Student: A methionine flanked by glutamates stands out at this site on the target, a ribbon-helix-helix protein CopG domain-containing protein. The binder is a 66-residue minibinder.

Target: MTSDARFVIISGQESLSDLHEMLLDVDRHLKLSRFALVTLLRRYLEDHISAEGVVDLMEALEMNERVNVDTPRDVGINDVLFELANPEINGDLTKAKALSLIKTLSSKGDGG

Starting binder: SLGLTPEQREELMDELRATIRELIATFKSARGVLRRAGATPGEEAALEREFRRVKRRIVDRFEALL

A model of the two together, with the target as the first chain:
Amino acid sequence: MTSDARFVIISGQESLSDLHEMLLDVDRHLKLSRFALVTLLRRYLEDHISAEGVVDLMEALEMNERVNVDTPRDVGINDVLFELANPEINGDLTKAKALSLIKTLSSKGDGG
Amino acid sequence: SLGLTPEQREELMDELRATIRELIATFKSARGVLRRAGATPGEEAALEREFRRVKRRIVDRFEALL
């Protein structure tokens, strides 16, 4: 069936167990958007999730071949994912970094 | 410590980033092959653990140079 595309858009509100459960279906693909990243970073700024919690989520998304982090014109999503998933390389997530990333992600695409 | 110039340090960091990006791509490709071959969740978890071990080893190696 050529029309059976199982894409689920990540909201940024998912827990790690939510993501694992969504990916139990081996044909399911998740789409990671600028909105989801901003949502997650705002939760961090509001102390609803720790920096470590953000890293865990970003690692899970980065490591899964069924997560679409690229759209044709939005290569910045992949760069932010790498930045956040790899703090031992890129430095720890801080409130200042989160604000900077939100600004960058929010200024992309006028229809955005 | 090696007493690297700022430029040499930046080159090593760029090399580390590139190496880890390649490792991630390799892992994702391997995971895809394993999934298509019918791998169990346990087998996929084992591959992920190996990836984390290799990644940590690479990062530690670069940090020792810095």

How do they meet?

Tutor: All structures and changes in binding here come from computation, not experiment. That methionine, target Met63, lies against both binder helices. The binder's first helix also covers target Phe82 and Ile89, and its basic residues pair with nearby target carboxylates.

Student: What does changing the binder's glutamate 44 to leucine do?

Tutor: It scores above the start and becomes the running best. Neither side chain holds a steady target contact from this second-helix position, although binder Arg31 gains contact with target Asn64 and a salt bridge to Glu65. Any benefit may be indirect.

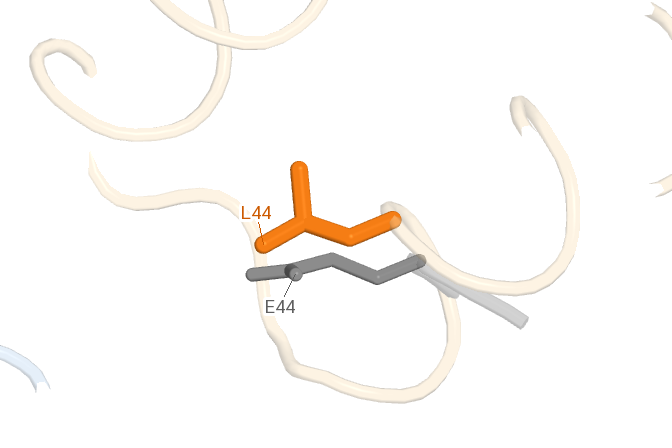
Glutamate 44 to leucine, old side chain gray and new orange, with no target residue (blue in other close-ups) near enough to draw. Throughout, dashed lines are the polar contacts of just the one model drawn; the text goes by what most predictions agree on, which may be fewer bonds.

Student: And phenylalanine 51 to leucine?

Tutor: That scores below the running best. Both residues touch target Met63 from the second helix, but the smaller leucine may cover it less well. Binder Leu16 also loses target Ile89.

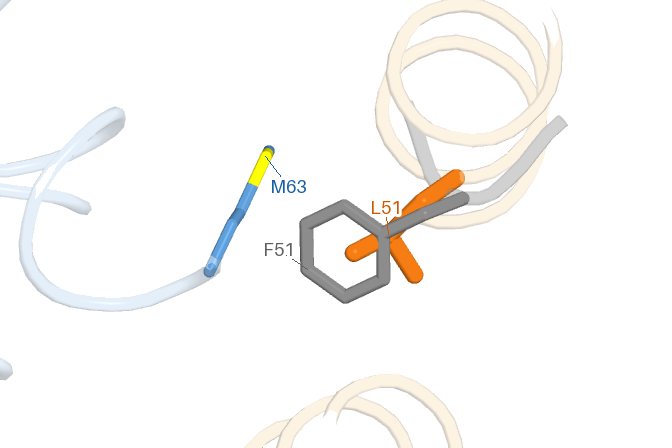
Phenylalanine 51 to leucine, with target Met63.

Student: How about arginine 21 to tyrosine, in the first helix?

Tutor: The candidate scores below the running best. Contact with target Phe82 survives, but a salt bridge to Asp79 becomes a hydrogen bond, suggesting that the charge matters. Binder Lys55 loses its bridge to target Glu88 too.

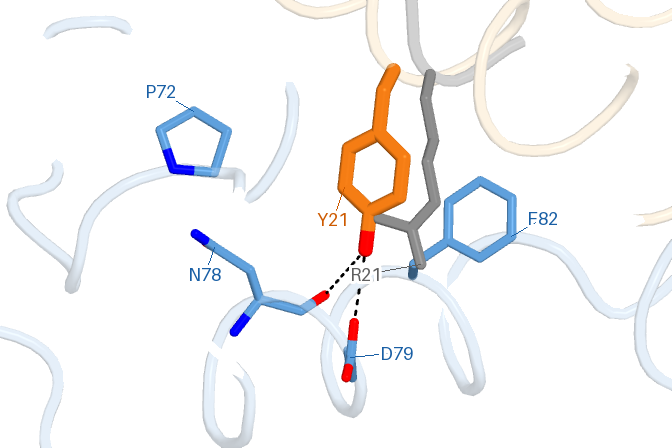
Arginine 21 to tyrosine, with target Asp79 and Phe82.

Student: What about isoleucine 20 to tryptophan together with glycine 32 to lysine?

Tutor: This first-helix pair scores below the running best. Trp20 keeps target Phe82 and Ile89, reaches Glu88 and hydrogen-bonds to Asn86, while Lys32 rests against target Glu65. These added contacts don't explain the drop, and neither substitution can be blamed alone.

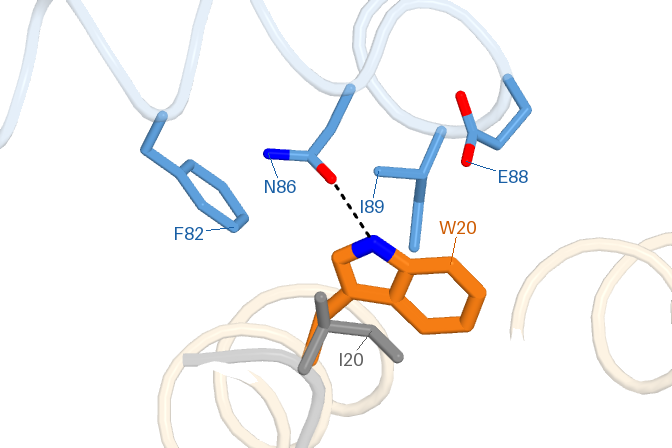
Isoleucine 20 to tryptophan, with target Phe82, Asn86, Glu88 and Ile89.

Student: Arginine 35 to histidine?

Tutor: It scores about level, so arginine stays. From the first helix, arginine forms a salt bridge with target Glu65 but sits near the like charge of Arg66. Histidine touches target Val26 instead. Losing an attraction and a repulsion may cancel out.

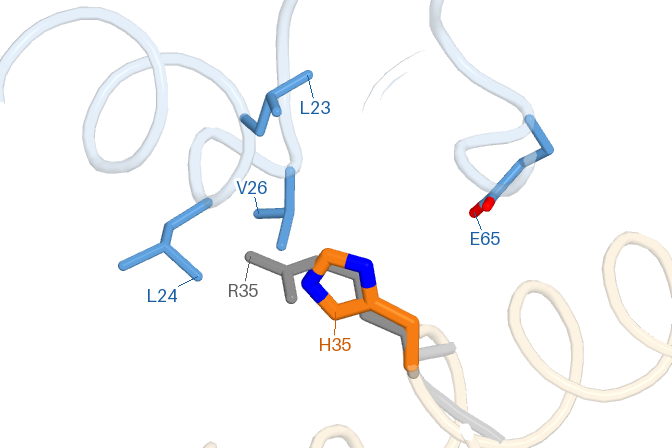
Arginine 35 to histidine, the old binder overlaid on the new pose, with target Val26 and Glu65.

Student: What happens with lysine 55 to glutamine, in the second helix?

Tutor: It scores below the running best. Glutamine preserves the hydrogen bond to target Asn86 but, being neutral, gives up the salt bridge to Glu88, which is plausibly the cost.

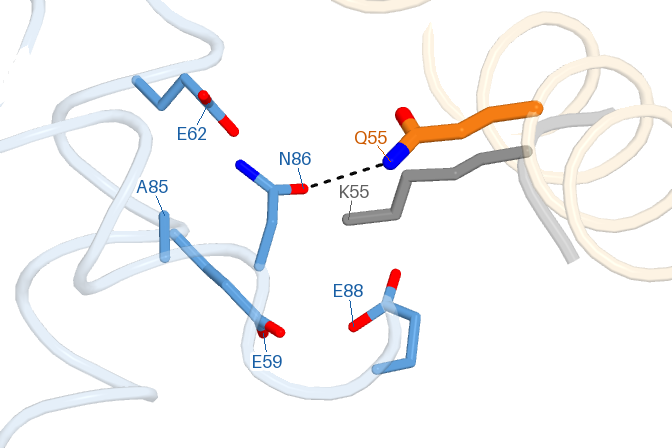
Lysine 55 to glutamine, with target Asn86 and Glu88.

Student: And glycine 32 to glutamate?

Tutor: Roughly a tie, and glycine remains. Glycine only grazes target Glu65, whereas glutamate lies against it, a contact between like charges that brings no evident gain.

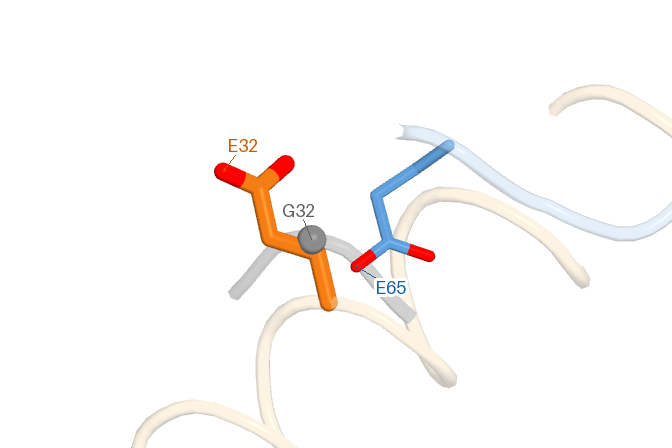
Glycine 32 to glutamate, with target Glu65.

Student: How does lysine 55 to tryptophan fare?

Tutor: It scores below the running best. The ring lies against target Asn86 and Glu88 without lysine's hydrogen bond or salt bridge. Taken with glutamine, this suggests that these acidic surroundings prefer a positive charge.

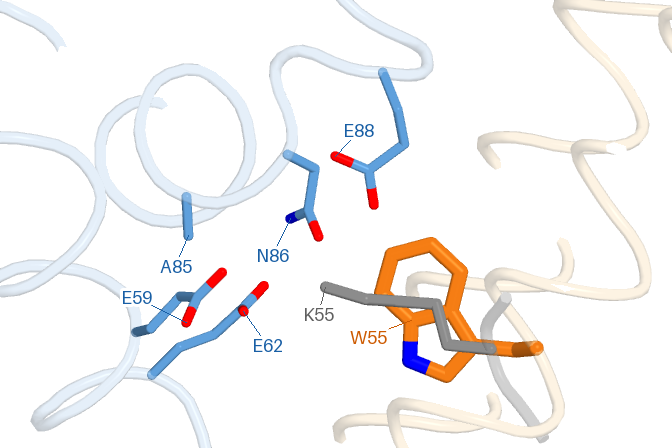
Lysine 55 to tryptophan, with target Glu59, Glu62, Asn86 and Glu88.

Student: Glutamate 48 to leucine, in the same helix?

Tutor: This candidate scores above the running best and replaces it. Glutamate has no steady contact in the preceding design, while leucine settles against target Ala60 and Met63, a nonpolar patch that probably suits it better. Binder Leu47 also reaches Met63, and binder Arg31 and Arg52 hydrogen-bond to the target backbone at Leu23 and Asp56, respectively, although Lys55 loses its bridge to target Glu88.

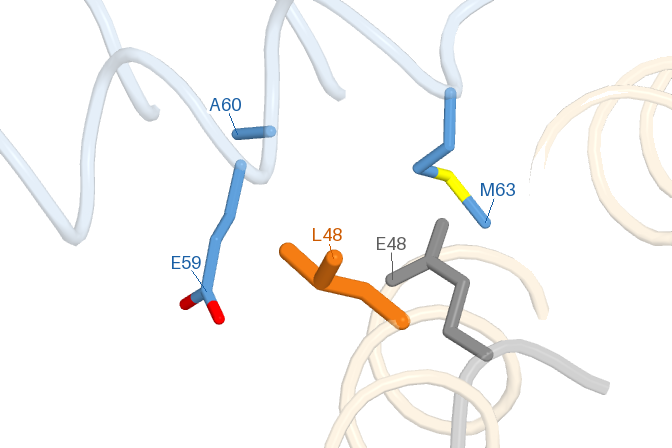
Glutamate 48 to leucine, with target Glu59, Ala60 and Met63.

Student: What of isoleucine 24 to valine with leucine 48 to arginine?

Tutor: Together they score about even with the running best and are not kept. In the first helix, the shorter Val24 retains target Glu62 but loses Phe82. Arg48 still touches target Ala60 and Met63 and adds salt bridges to Asp56 and Glu59. Gains may offset losses, but neither substitution is isolated.

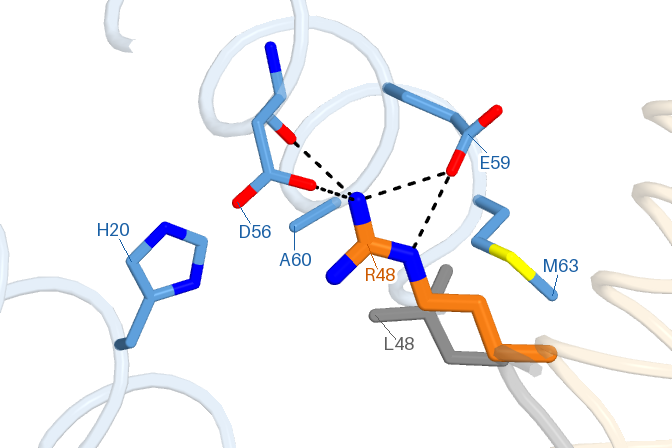
Leucine 48 to arginine, with target Asp56, Glu59, Ala60 and Met63.

Student: Lysine 28 to arginine, in the first helix?

Tutor: There is no real change, so lysine stays. Both touch target Met63 and Glu65. Arginine adds hydrogen bonds to the target backbone at Glu62 and Asn64, with no clear gain in predicted binding.

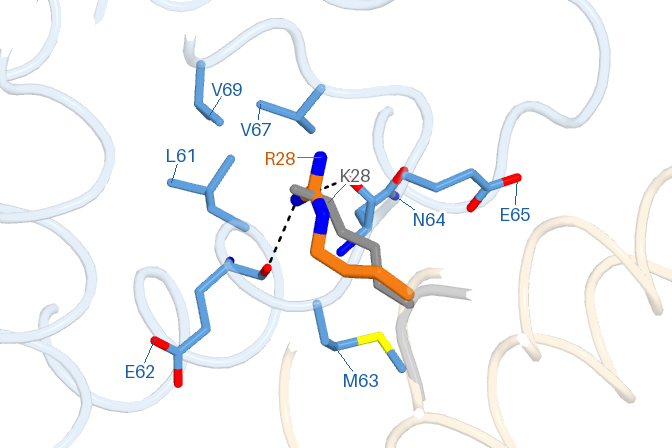
Lysine 28 to arginine, with target Glu62, Met63, Asn64 and Glu65.

Student: And methionine 13 to phenylalanine?

Tutor: It scores on a par with the running best and is not adopted. Methionine touches target Ile89 from the first helix, while phenylalanine finds no lasting partner, so that contact seems dispensable.

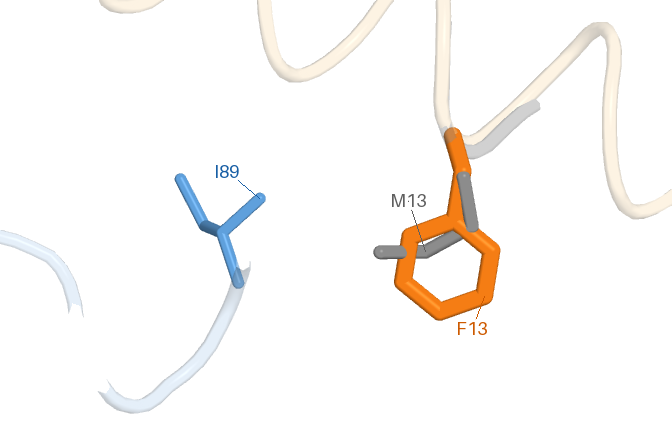
Methionine 13 to phenylalanine, with target Ile89.

Student: What does isoleucine 24 to lysine do?

Tutor: It scores far below the running best. Lysine gains a salt bridge to target Glu62 and touches Met63, but leaves Phe82. The valine candidate also loses Phe82 yet holds level, albeit alongside another substitution, so the likelier problem is placing a charge among nonpolar side chains.

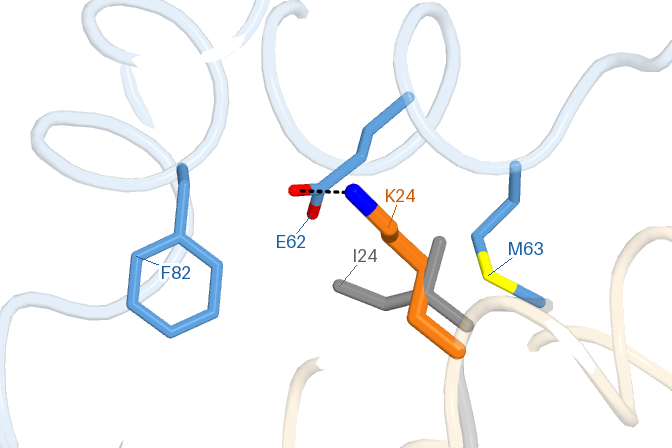
Isoleucine 24 to lysine, with target Glu62, Met63 and Phe82.

Student: Isoleucine 20 to serine?

Tutor: Serine scores below the running best. Isoleucine spans target Phe82 and Ile89, whereas small, polar serine reaches only Phe82, probably leaving this hydrophobic patch less well covered.

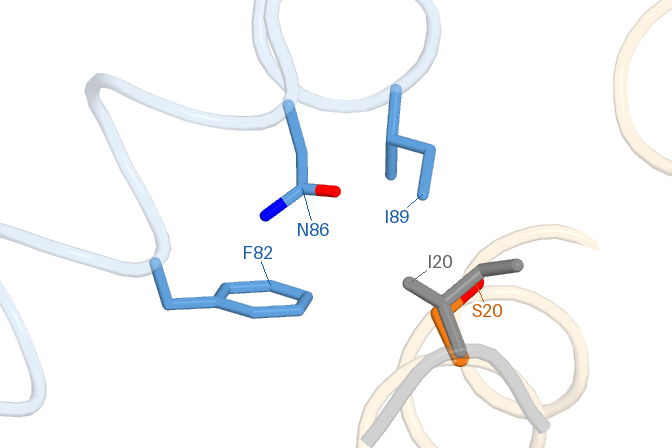
Isoleucine 20 to serine, with target Phe82, Asn86 and Ile89.

Student: How about leucine 44 to isoleucine?

Tutor: That candidate scores below the running best. Leucine just brushes target Leu24 and Val26, and isoleucine has no steady contact. Nearby, binder Leu47 loses target Met63 and binder Leu48 loses target Ala60. Branching next to the backbone may suit this helix less well and shift its neighbors.

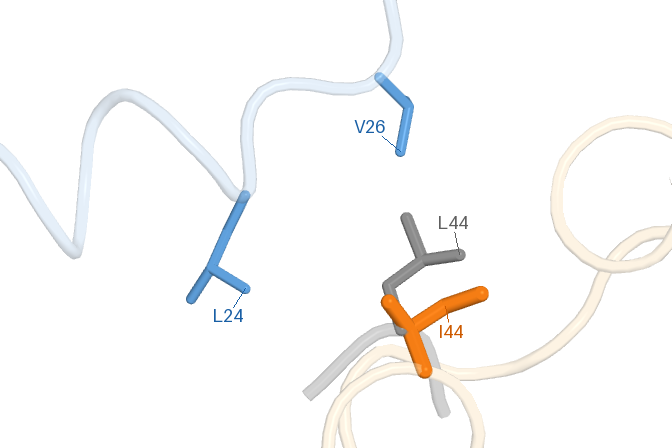
Leucine 44 to isoleucine, with target Leu24 and Val26.

Student: And lysine 28 to methionine with valine 59 to phenylalanine?

Tutor: The pair scores above the running best, and both are carried forward. Met28 touches target Met63, Asn64 and Glu65, as lysine does. In the binder's second helix, valine meets only target Glu88, while Phe59 also reaches Asn86 and Ile89. That wider coverage may help, but the credit belongs to the pair.

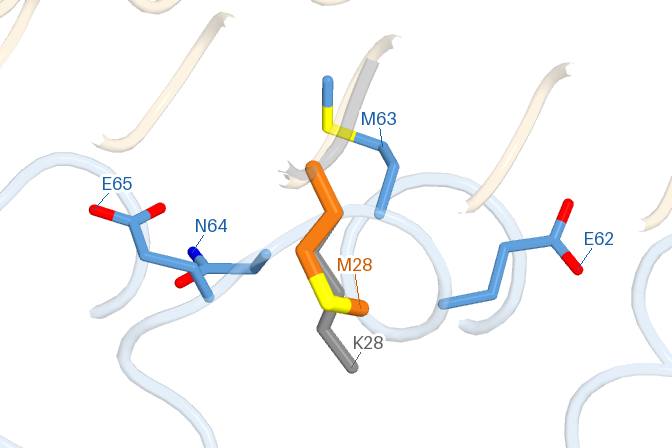
Lysine 28 to methionine, with target Met63, Asn64 and Glu65.

Student: Phenylalanine 51 to tyrosine?

Tutor: It scores about the same, so phenylalanine stays. Tyrosine keeps target Met63 and hydrogen-bonds to Glu62, which phenylalanine simply touches. Given the leucine result, the aromatic ring seems to be what counts.

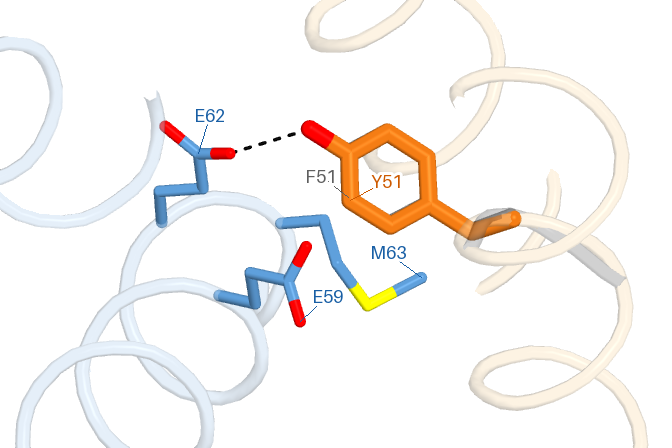
Phenylalanine 51 to tyrosine, with target Glu62 and Met63.

Student: What about arginine 31 to tryptophan with alanine 45 to aspartate?

Tutor: They score below the running best. In the first helix, Trp31 adds contact with target Leu24 but lacks arginine's hydrogen bonds to Asn64 and the Leu23 backbone, and its salt bridge to Glu65. In the second, Asp45 keeps target Leu24 and adds a hydrogen bond to His20. Losing arginine's network could explain the drop, though aspartate may contribute.

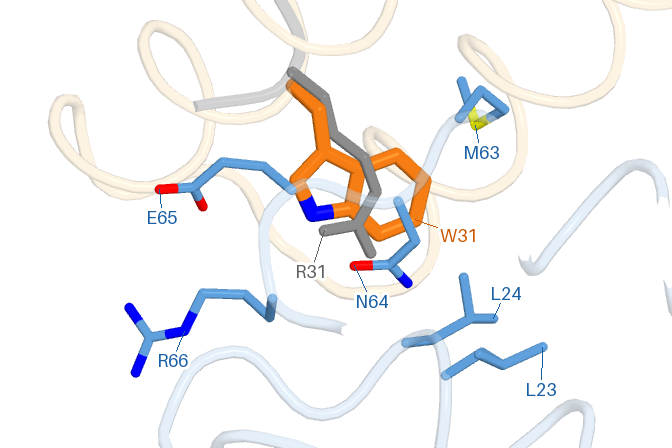
Arginine 31 to tryptophan, with target Leu23, Leu24, Asn64 and Glu65.

Student: Which design is best overall?

Tutor: The one combining glutamate 44 to leucine, glutamate 48 to leucine, lysine 28 to methionine and valine 59 to phenylalanine. It scores far above the start, with a confidently predicted interface.

Final binder: SLGLTPEQREELMDELRATIRELIATFMSARGVLRRAGATPGELAALLREFRRVKRRIFDRFEALL

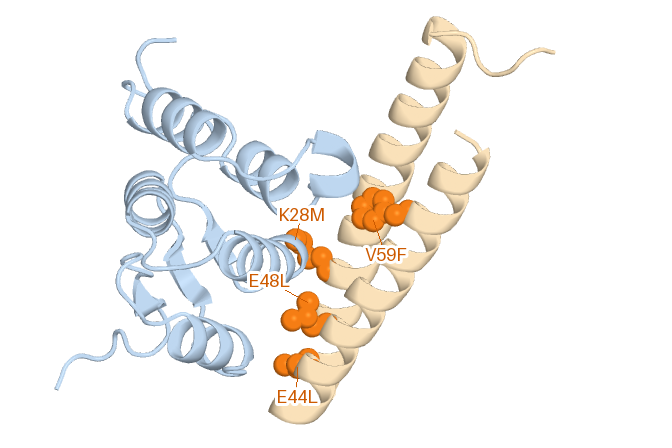
The final complex, target pale blue and binder pale orange, with side chains that differ from the start as orange spheres.

Student: So what does this target want from a binder?

Tutor: The predictions favor nonpolar cover for two patches. Around target Met63, that means binder Leu48 and an aromatic ring at 51, with Leu44 at the edge. Over target Phe82 and Ile89, it means binder Ile20 and Ile24. Binder Met28 and Phe59, one at each patch, are favored as a pair.

Around those patches, the predictions favor positive charges: binder Arg21 by target Asp79, binder Lys55, which ends up paired with target Glu59 and Glu62, and probably binder Arg31 by target Glu65. They argue against neutral replacements at those positions, and against lysine at 24, serine at 20, isoleucine at 44 or leucine at 51. Extra hydrogen bonds alone bring no clear predicted gain.